Scientist: The target is a rhodanese-like domain-containing protein from Achromobacter: MKQISDVAVPAREAAGESGSVILDVRRRPVFEAATDQIPGSKWRDPAEAGQWLHELDPSIPTIVYCVHGHEVSQSVALTLNEAGISARYIQGGIEAWREAGLPLVNKTEGAVE

The starting nanobody, numbered sequentially like the target, is: DVQLVESGGGLVQAGGSLGLSCAASGTVSDFAIMGWYRQAPGKQREMVATSYFLAGSAYADSAKGRFTISRDNAKNTVYLQMNSLKPEDTAVYYCNYKGVSGSGTLEEYWGQGTQVTVSS

Here is the predicted structure of the unmutated complex.
Amino acid sequence: MKQISDVAVPAREAAGESGSVILDVRRRPVFEAATDQIPGSKWRDPAEAGQWLHELDPSIPTIVYCVHGHEVSQSVALTLNEAGISARYIQGGIEAWREAGLPLVNKTEGAVE
Amino acid sequence: DVQLVESGGGLVQAGGSLGLSCAASGTVSDFAIMGWYRQAPGKQREMVATSYFLAGSAYADSAKGRFTISRDNAKNTVYLQMNSLKPEDTAVYYCNYKGVSGSGTLEEYWGQGTQVTVSS
């Protein structure tokens, strides 16, 4: 990997994938204040990526996202790839996902209406 | 840019201990991956220990149980405590930094290296 953009994935392309695990890696205060998530995603504290990465199956591709697809999700993607896990980050984060009109679910309920 | 300043190398008898430190300064990422590599004469540079950002670490098999990497994020400093040293641990030890800049550029920096020599 020569540039972090080599592991970027556009929101619409990420939404079309059925075989990837999607992780919400917004910082804890940001996640706690947020009201929604990408459907099927689970939150993982980005500060603890070096620890929870051992829970991931290296044979399954991982997609991570934060708010805007900047330092946080890019750094988590770097960490996972350095540890041998195929990881990409959503370009533009959940905000690009929202701007594309893609589905979102309530964080606290996990249900789609 | 990031600058790395290493210290702590030297000569020690087999069975002894040494601590290495590496301080990062400049525009240091909160999510930087920092670690230690070593290169013995005639060998390829190899990973010894890695500290992932904030928490979590990984070790080469040769280091497990003897070496401990730790990190003081307030000082942007990573430490390598080396115990039960063996002559085969003799090498130049290099601090490594990997991170993503604010512009999305992958950055990698290396320290100048510090010699560790373990006598029998």

Colleague: All structures and binding effects here are computed rather than measured, so they may be mistaken.

Scientist: What happens with Y52->D in the binder's CDR2?

Colleague: Predicted binding is much weaker. The tyrosine rests against target G50, L53 and T79, whereas the aspartate candidate cannot be placed reliably on the target. A short, charged side chain probably suits this largely nonpolar patch poorly.

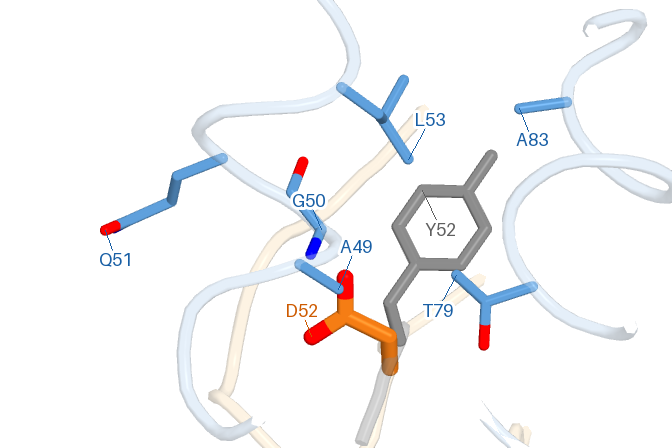
Y52->D, overlaid on the earlier pose near target G50, L53 and T79, with the old side chain gray, the new one orange and target residues blue. In every panel, a dashed line is a polar contact in that particular model; some don't hold up in repeat predictions, and the text doesn't count them.

Scientist: And Y52->F together with G99->A in CDR3?

Colleague: Predicted affinity increases, making this the current lead. Phenylalanine keeps the tyrosine's contacts and adds target A83, while binder position 99 only grazes target L78 either way. A wholly nonpolar ring may fit better, but the two replacements share the credit.

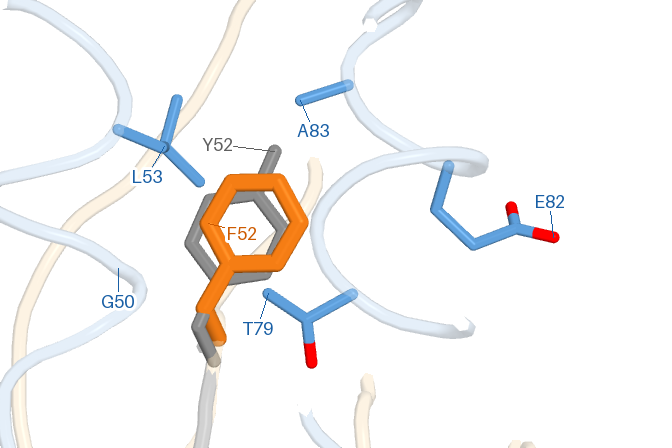
Y52->F beside target G50, L53, T79 and A83.

Scientist: What about F31->L and I33->L in CDR1?

Colleague: That candidate is predicted to bind far more weakly. L31 loses the ring's contact with target R27, and L33 loses T79. Binder F53 and L106 also shed contacts. Both replacements stay hydrophobic, so shape seems to matter beyond greasiness.

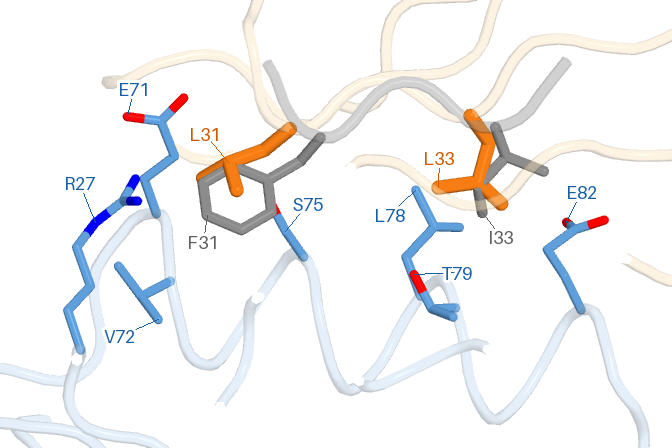
F31->L and I33->L near target R27, S75, L78 and T79.

Scientist: Suppose the current lead takes F52->Y and L54->V.

Colleague: Predicted binding is about unchanged, so the current lead stays. Tyrosine gives up target A83, valine touches A47 as leucine does, and binder F31 picks up target P46. Either aromatic ring appears workable at 52.

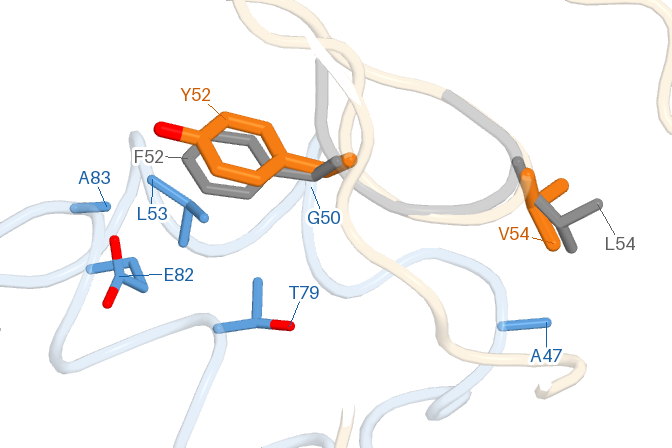
F52->Y and L54->V with target A47, L53, T79 and A83.

Scientist: How do F53->P and A55->G in CDR2 fare?

Colleague: The pair is computed to be unfavorable. F53 covers target P46, A47, A49 and T79, while proline only skims S75 and T79. Binder G55 trades contact with target Q51 for a backbone hydrogen bond to G50. New contacts from binder L54 and G104 apparently fail to offset the losses, which extend to binder F31, I33 and F52.

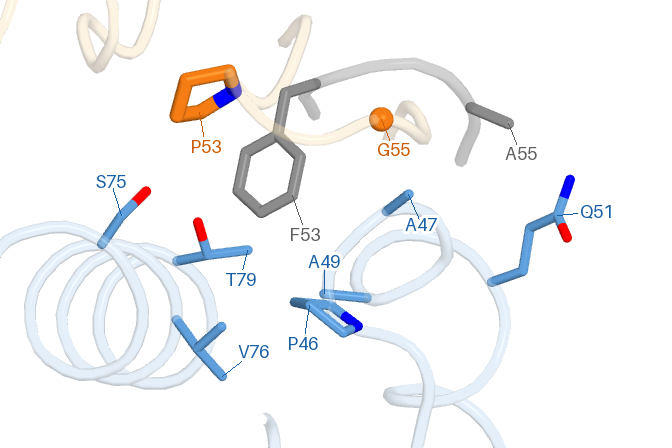
F53->P and A55->G near target P46, A47, Q51 and T79.

Scientist: And A55->G paired with F31->L?

Colleague: Predicted affinity decreases sharply. Leucine retains target S75 but loses R27 and E71, and binder F53 leaves target A49 and T79, although G55 again bonds to the backbone of target G50. Both candidates with L31 do badly, which suggests the ring matters, perhaps by lying against the arginine's flat, charged end.

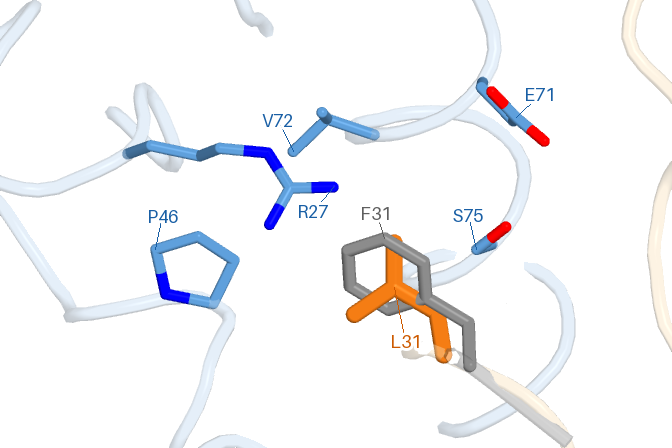
F31->L beside target R27, E71 and S75.

Scientist: What does G56->S do alone in CDR2?

Colleague: It is predicted to bind more weakly. Glycine hardly meets target G50 and Q51, whereas serine presses against G50 and hydrogen-bonds to its backbone. The added contact doesn't explain the loss; the loop may need glycine's conformational freedom.

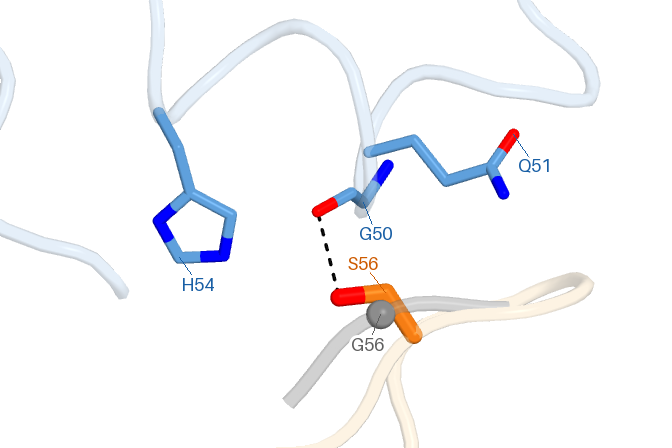
G56->S near target G50, Q51 and H54.

Scientist: What about L54->G with A55->G?

Colleague: Predicted binding is stronger, and this becomes the current lead. The side-chain contacts with target A47 and Q51 fade, but the backbone of binder G54 hydrogen-bonds to Q51. Binder F53 leaves target A47, reaches V76 and forms a backbone bond with G50, while binder F52 adds target E82. The glycines together probably let the loop settle closer to the helix.

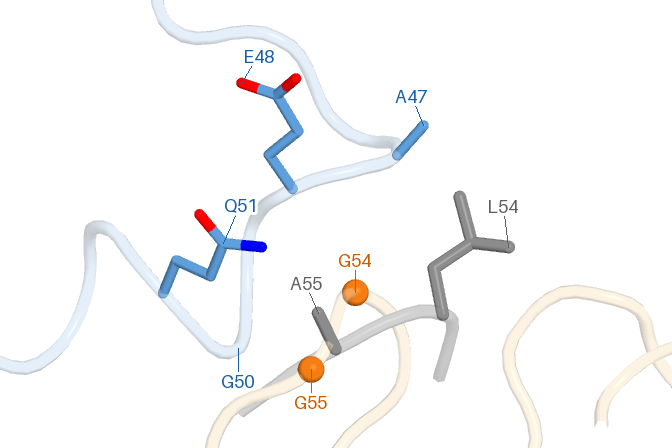
L54->G and A55->G by target A47, G50 and Q51.

Scientist: From there, how do F52->K and F53->W do?

Colleague: They are computed to be highly unfavorable. Lysine loses target E82 and A83, forming no salt bridge despite the nearby acid. Tryptophan touches only target A47, giving up A49, S75, V76, T79 and the backbone bond to G50. Its bulk may dislodge the loop, though the lysine could equally be responsible.

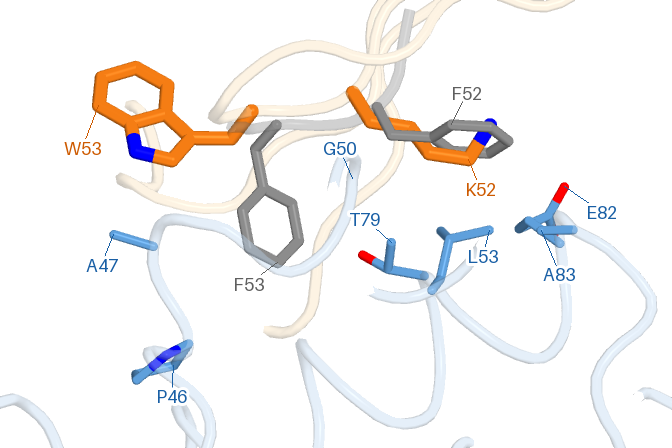
F52->K and F53->W near target A47, G50, T79 and E82.

Scientist: And F53->P by itself?

Colleague: This candidate is predicted to bind more tightly and takes over as the current lead. Proline keeps target T79 and the backbone bond with G50 but loses A49, S75 and V76, and binder F52 leaves G50. Contacts alone don't explain the gain. Proline may steady the now glycine-rich loop, which could be why it fares differently in the earlier candidate that still has L54.

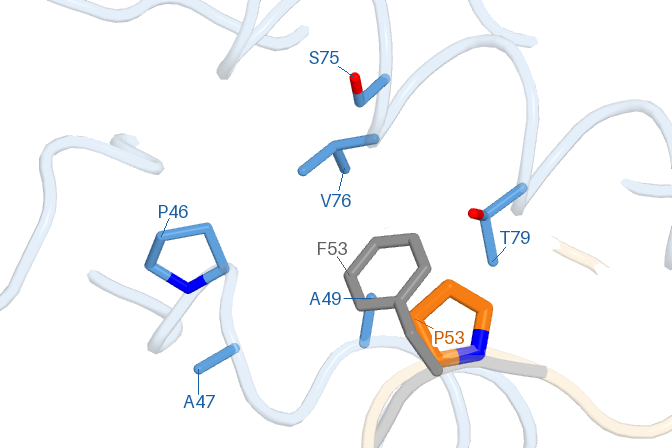
F53->P with target A49, S75, V76 and T79.

Scientist: What follows from G54->A and G55->V?

Colleague: Predicted affinity decreases. A54 loses the hydrogen bond to target Q51 and just brushes A47 and E48. V55 makes its own backbone bond to Q51, but binder F31 loses target V72. Side chains here may hinder the turn that the glycines allow.

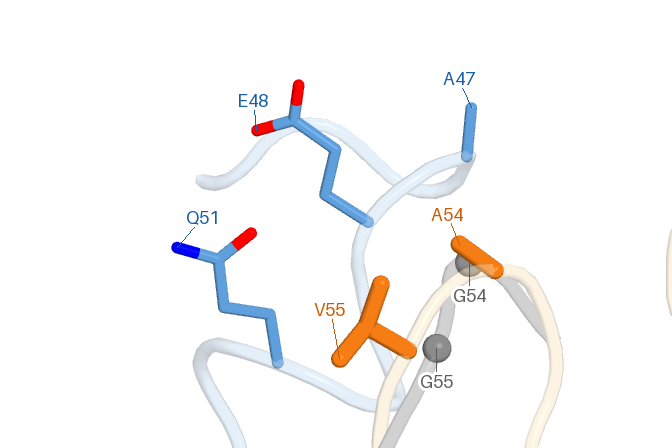
G54->A and G55->V beside target A47, E48 and Q51.

Scientist: How about I33->H, with G104->N in CDR3?

Colleague: Predicted binding is weaker. Histidine keeps isoleucine's contacts with target L78, T79 and E82 and hydrogen-bonds to T79, while asparagine turns a marginal contact into a hydrogen bond with target Q74. Binder K98 gains target L78, but binder P53 loses T79 and L106 loses Q3. The new bonds may not repay the cost of stripping water from polar groups.

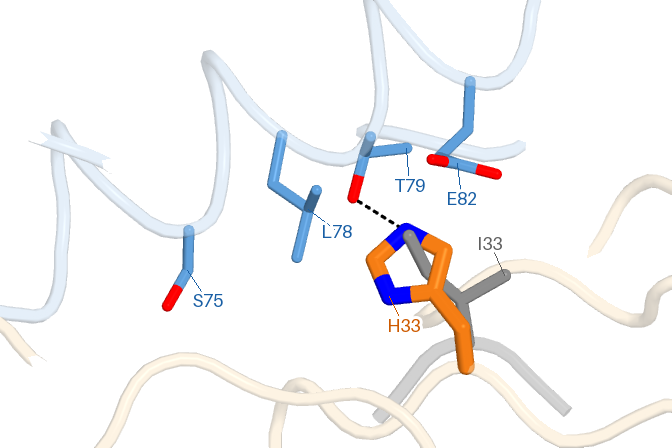
I33->H near target L78, T79 and E82.

Scientist: And F31->D combined with G56->H?

Colleague: The candidate is predicted to bind much more weakly. F31 spans target R27, P46, V72 and S75, but aspartate keeps only S75 and makes no salt bridge with R27. Histidine leans on target G50 and L53, while binder F52 loses L53 and P53 loses T79. Both the missing ring and crowding in CDR2 could contribute.

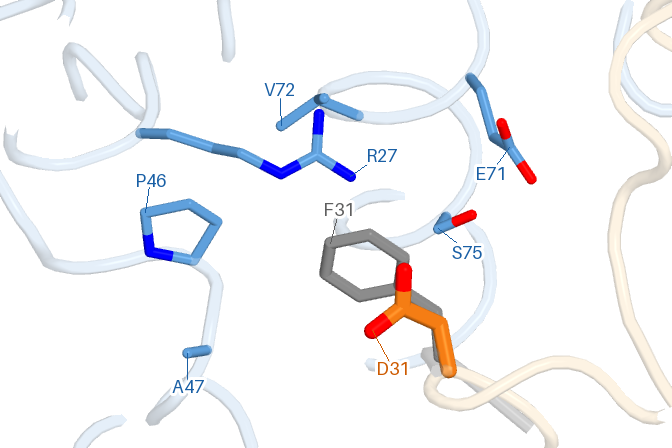
F31->D among target R27, P46, V72 and S75.

Scientist: What do V100->L and L106->F do in CDR3?

Colleague: Together they are computed to be unfavorable. L100 adds target S75 to valine's contacts with I4, Q74 and L78, but F106 keeps only L78, losing M1 and Q3. The rigid ring may fit the start of the target chain less well than leucine, though neither replacement appears alone.

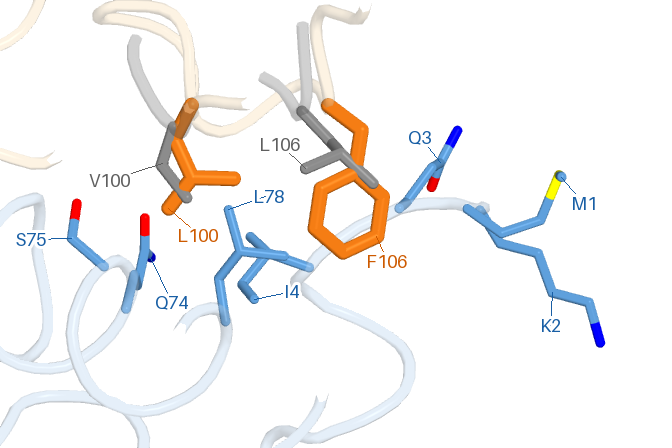
V100->L and L106->F near target M1, Q3, I4 and L78.

Scientist: What about I33->Q, with S57->V in CDR2?

Colleague: Predicted affinity decreases. Glutamine hydrogen-bonds to target E82 but abandons L78 and T79. Binder position 57 scarcely reaches target H54 either way, and binder G55 gains a backbone hydrogen bond to target Q51. Lost nonpolar contact at 33 is the likelier cause.

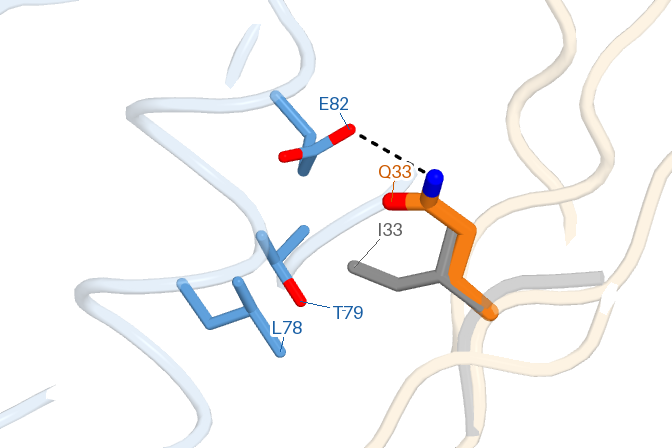
I33->Q beside target L78, T79 and E82.

Scientist: How does F31->N with G55->D turn out?

Colleague: It is predicted to bind more weakly. Asparagine holds only target S75, leaving R27, P46 and V72. The backbone of D55 bonds to target Q51, while binder P53 loses T79. Again, a smaller residue at 31 seems unable to cover the ring's patch.

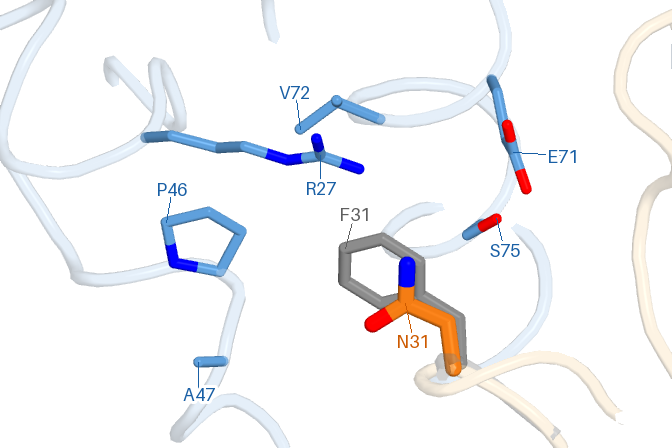
F31->N near target R27, P46, V72 and S75.

Scientist: And F31->Y alone?

Colleague: Predicted affinity is essentially the same, and the current lead remains. Tyrosine keeps target P46 and S75, loses V72, and hydrogen-bonds to R27 instead of resting against it. That looks like an even trade, consistent with the ring being what counts.

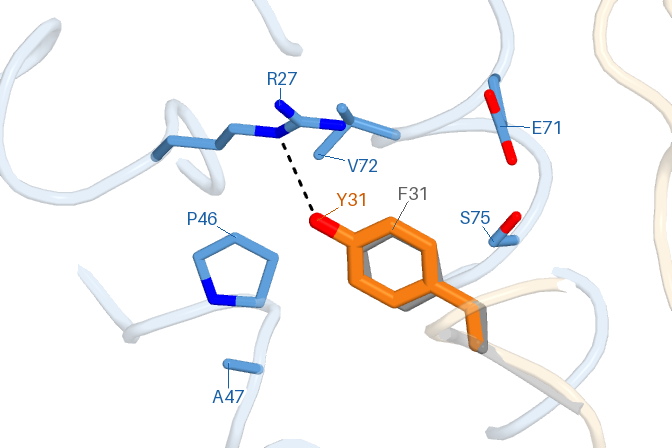
F31->Y with target R27, P46, V72 and S75.

Scientist: What happens with G54->A and G55->M?

Colleague: Predicted binding is weaker. A54 again loses the bond to target Q51 and only grazes A47, although M55 lies against Q51 and bonds to its backbone. Both candidates with A54 fall behind, hinting that glycine matters there, but each also changes 55.

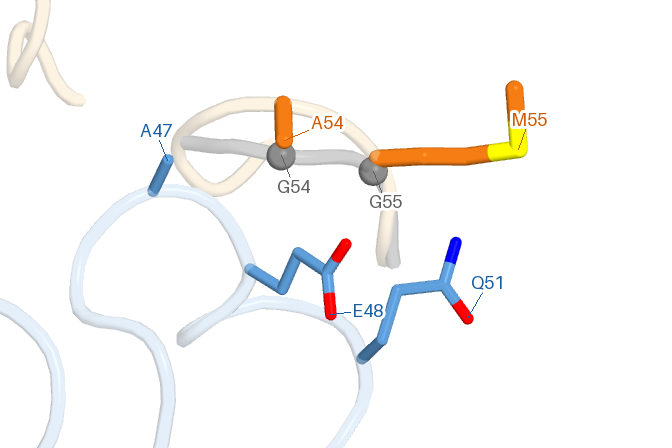
G54->A and G55->M by target A47, E48 and Q51.

Scientist: Which design is best overall?

Colleague: The current lead, carrying Y52->F, F53->P, L54->G, A55->G and G99->A. It is predicted to bind far more tightly than the starting nanobody, with a confidently modelled interface: DVQLVESGGGLVQAGGSLGLSCAASGTVSDFAIMGWYRQAPGKQREMVATSFPGGGSAYADSAKGRFTISRDNAKNTVYLQMNSLKPEDTAVYYCNYKAVSGSGTLEEYWGQGTQVTVSS

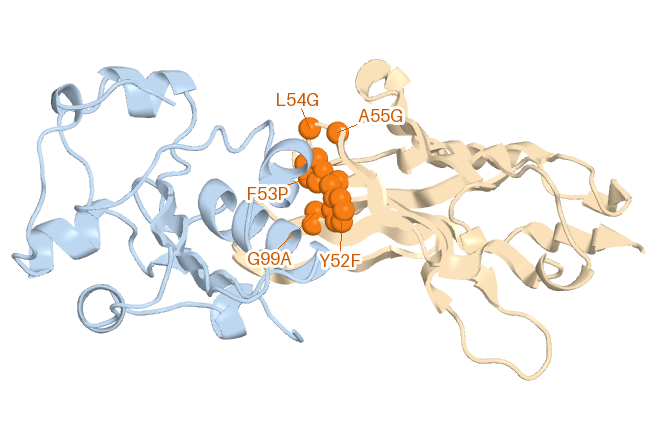
The whole final complex, with the target pale blue, the binder pale orange and side chains that differ from the start as orange spheres.

Scientist: So what does this target want from a binder?

Colleague: The predictions favor nonpolar coverage of the target helix bearing S75, L78, T79 and E82. On the binder, that means an aromatic ring at 31, against target R27, P46, V72 and S75, and another at 52, against L53, T79, E82 and A83. Binder I33 covers target L78 and T79, V100 and L106 bridge L78 and the start of the target chain, and K98 forms a salt bridge with target E82, though that lysine is never varied.

In CDR2, they favor proline at 53 followed by glycines at 54 through 56, with backbone hydrogen bonds to target G50 and Q51. They argue against charge at 52, nonaromatic residues at 31, polar residues at 33 and side chains added to that glycine stretch, though much of this rests on paired replacements. An extra hydrogen bond is not enough in these predictions when the surrounding fit suffers.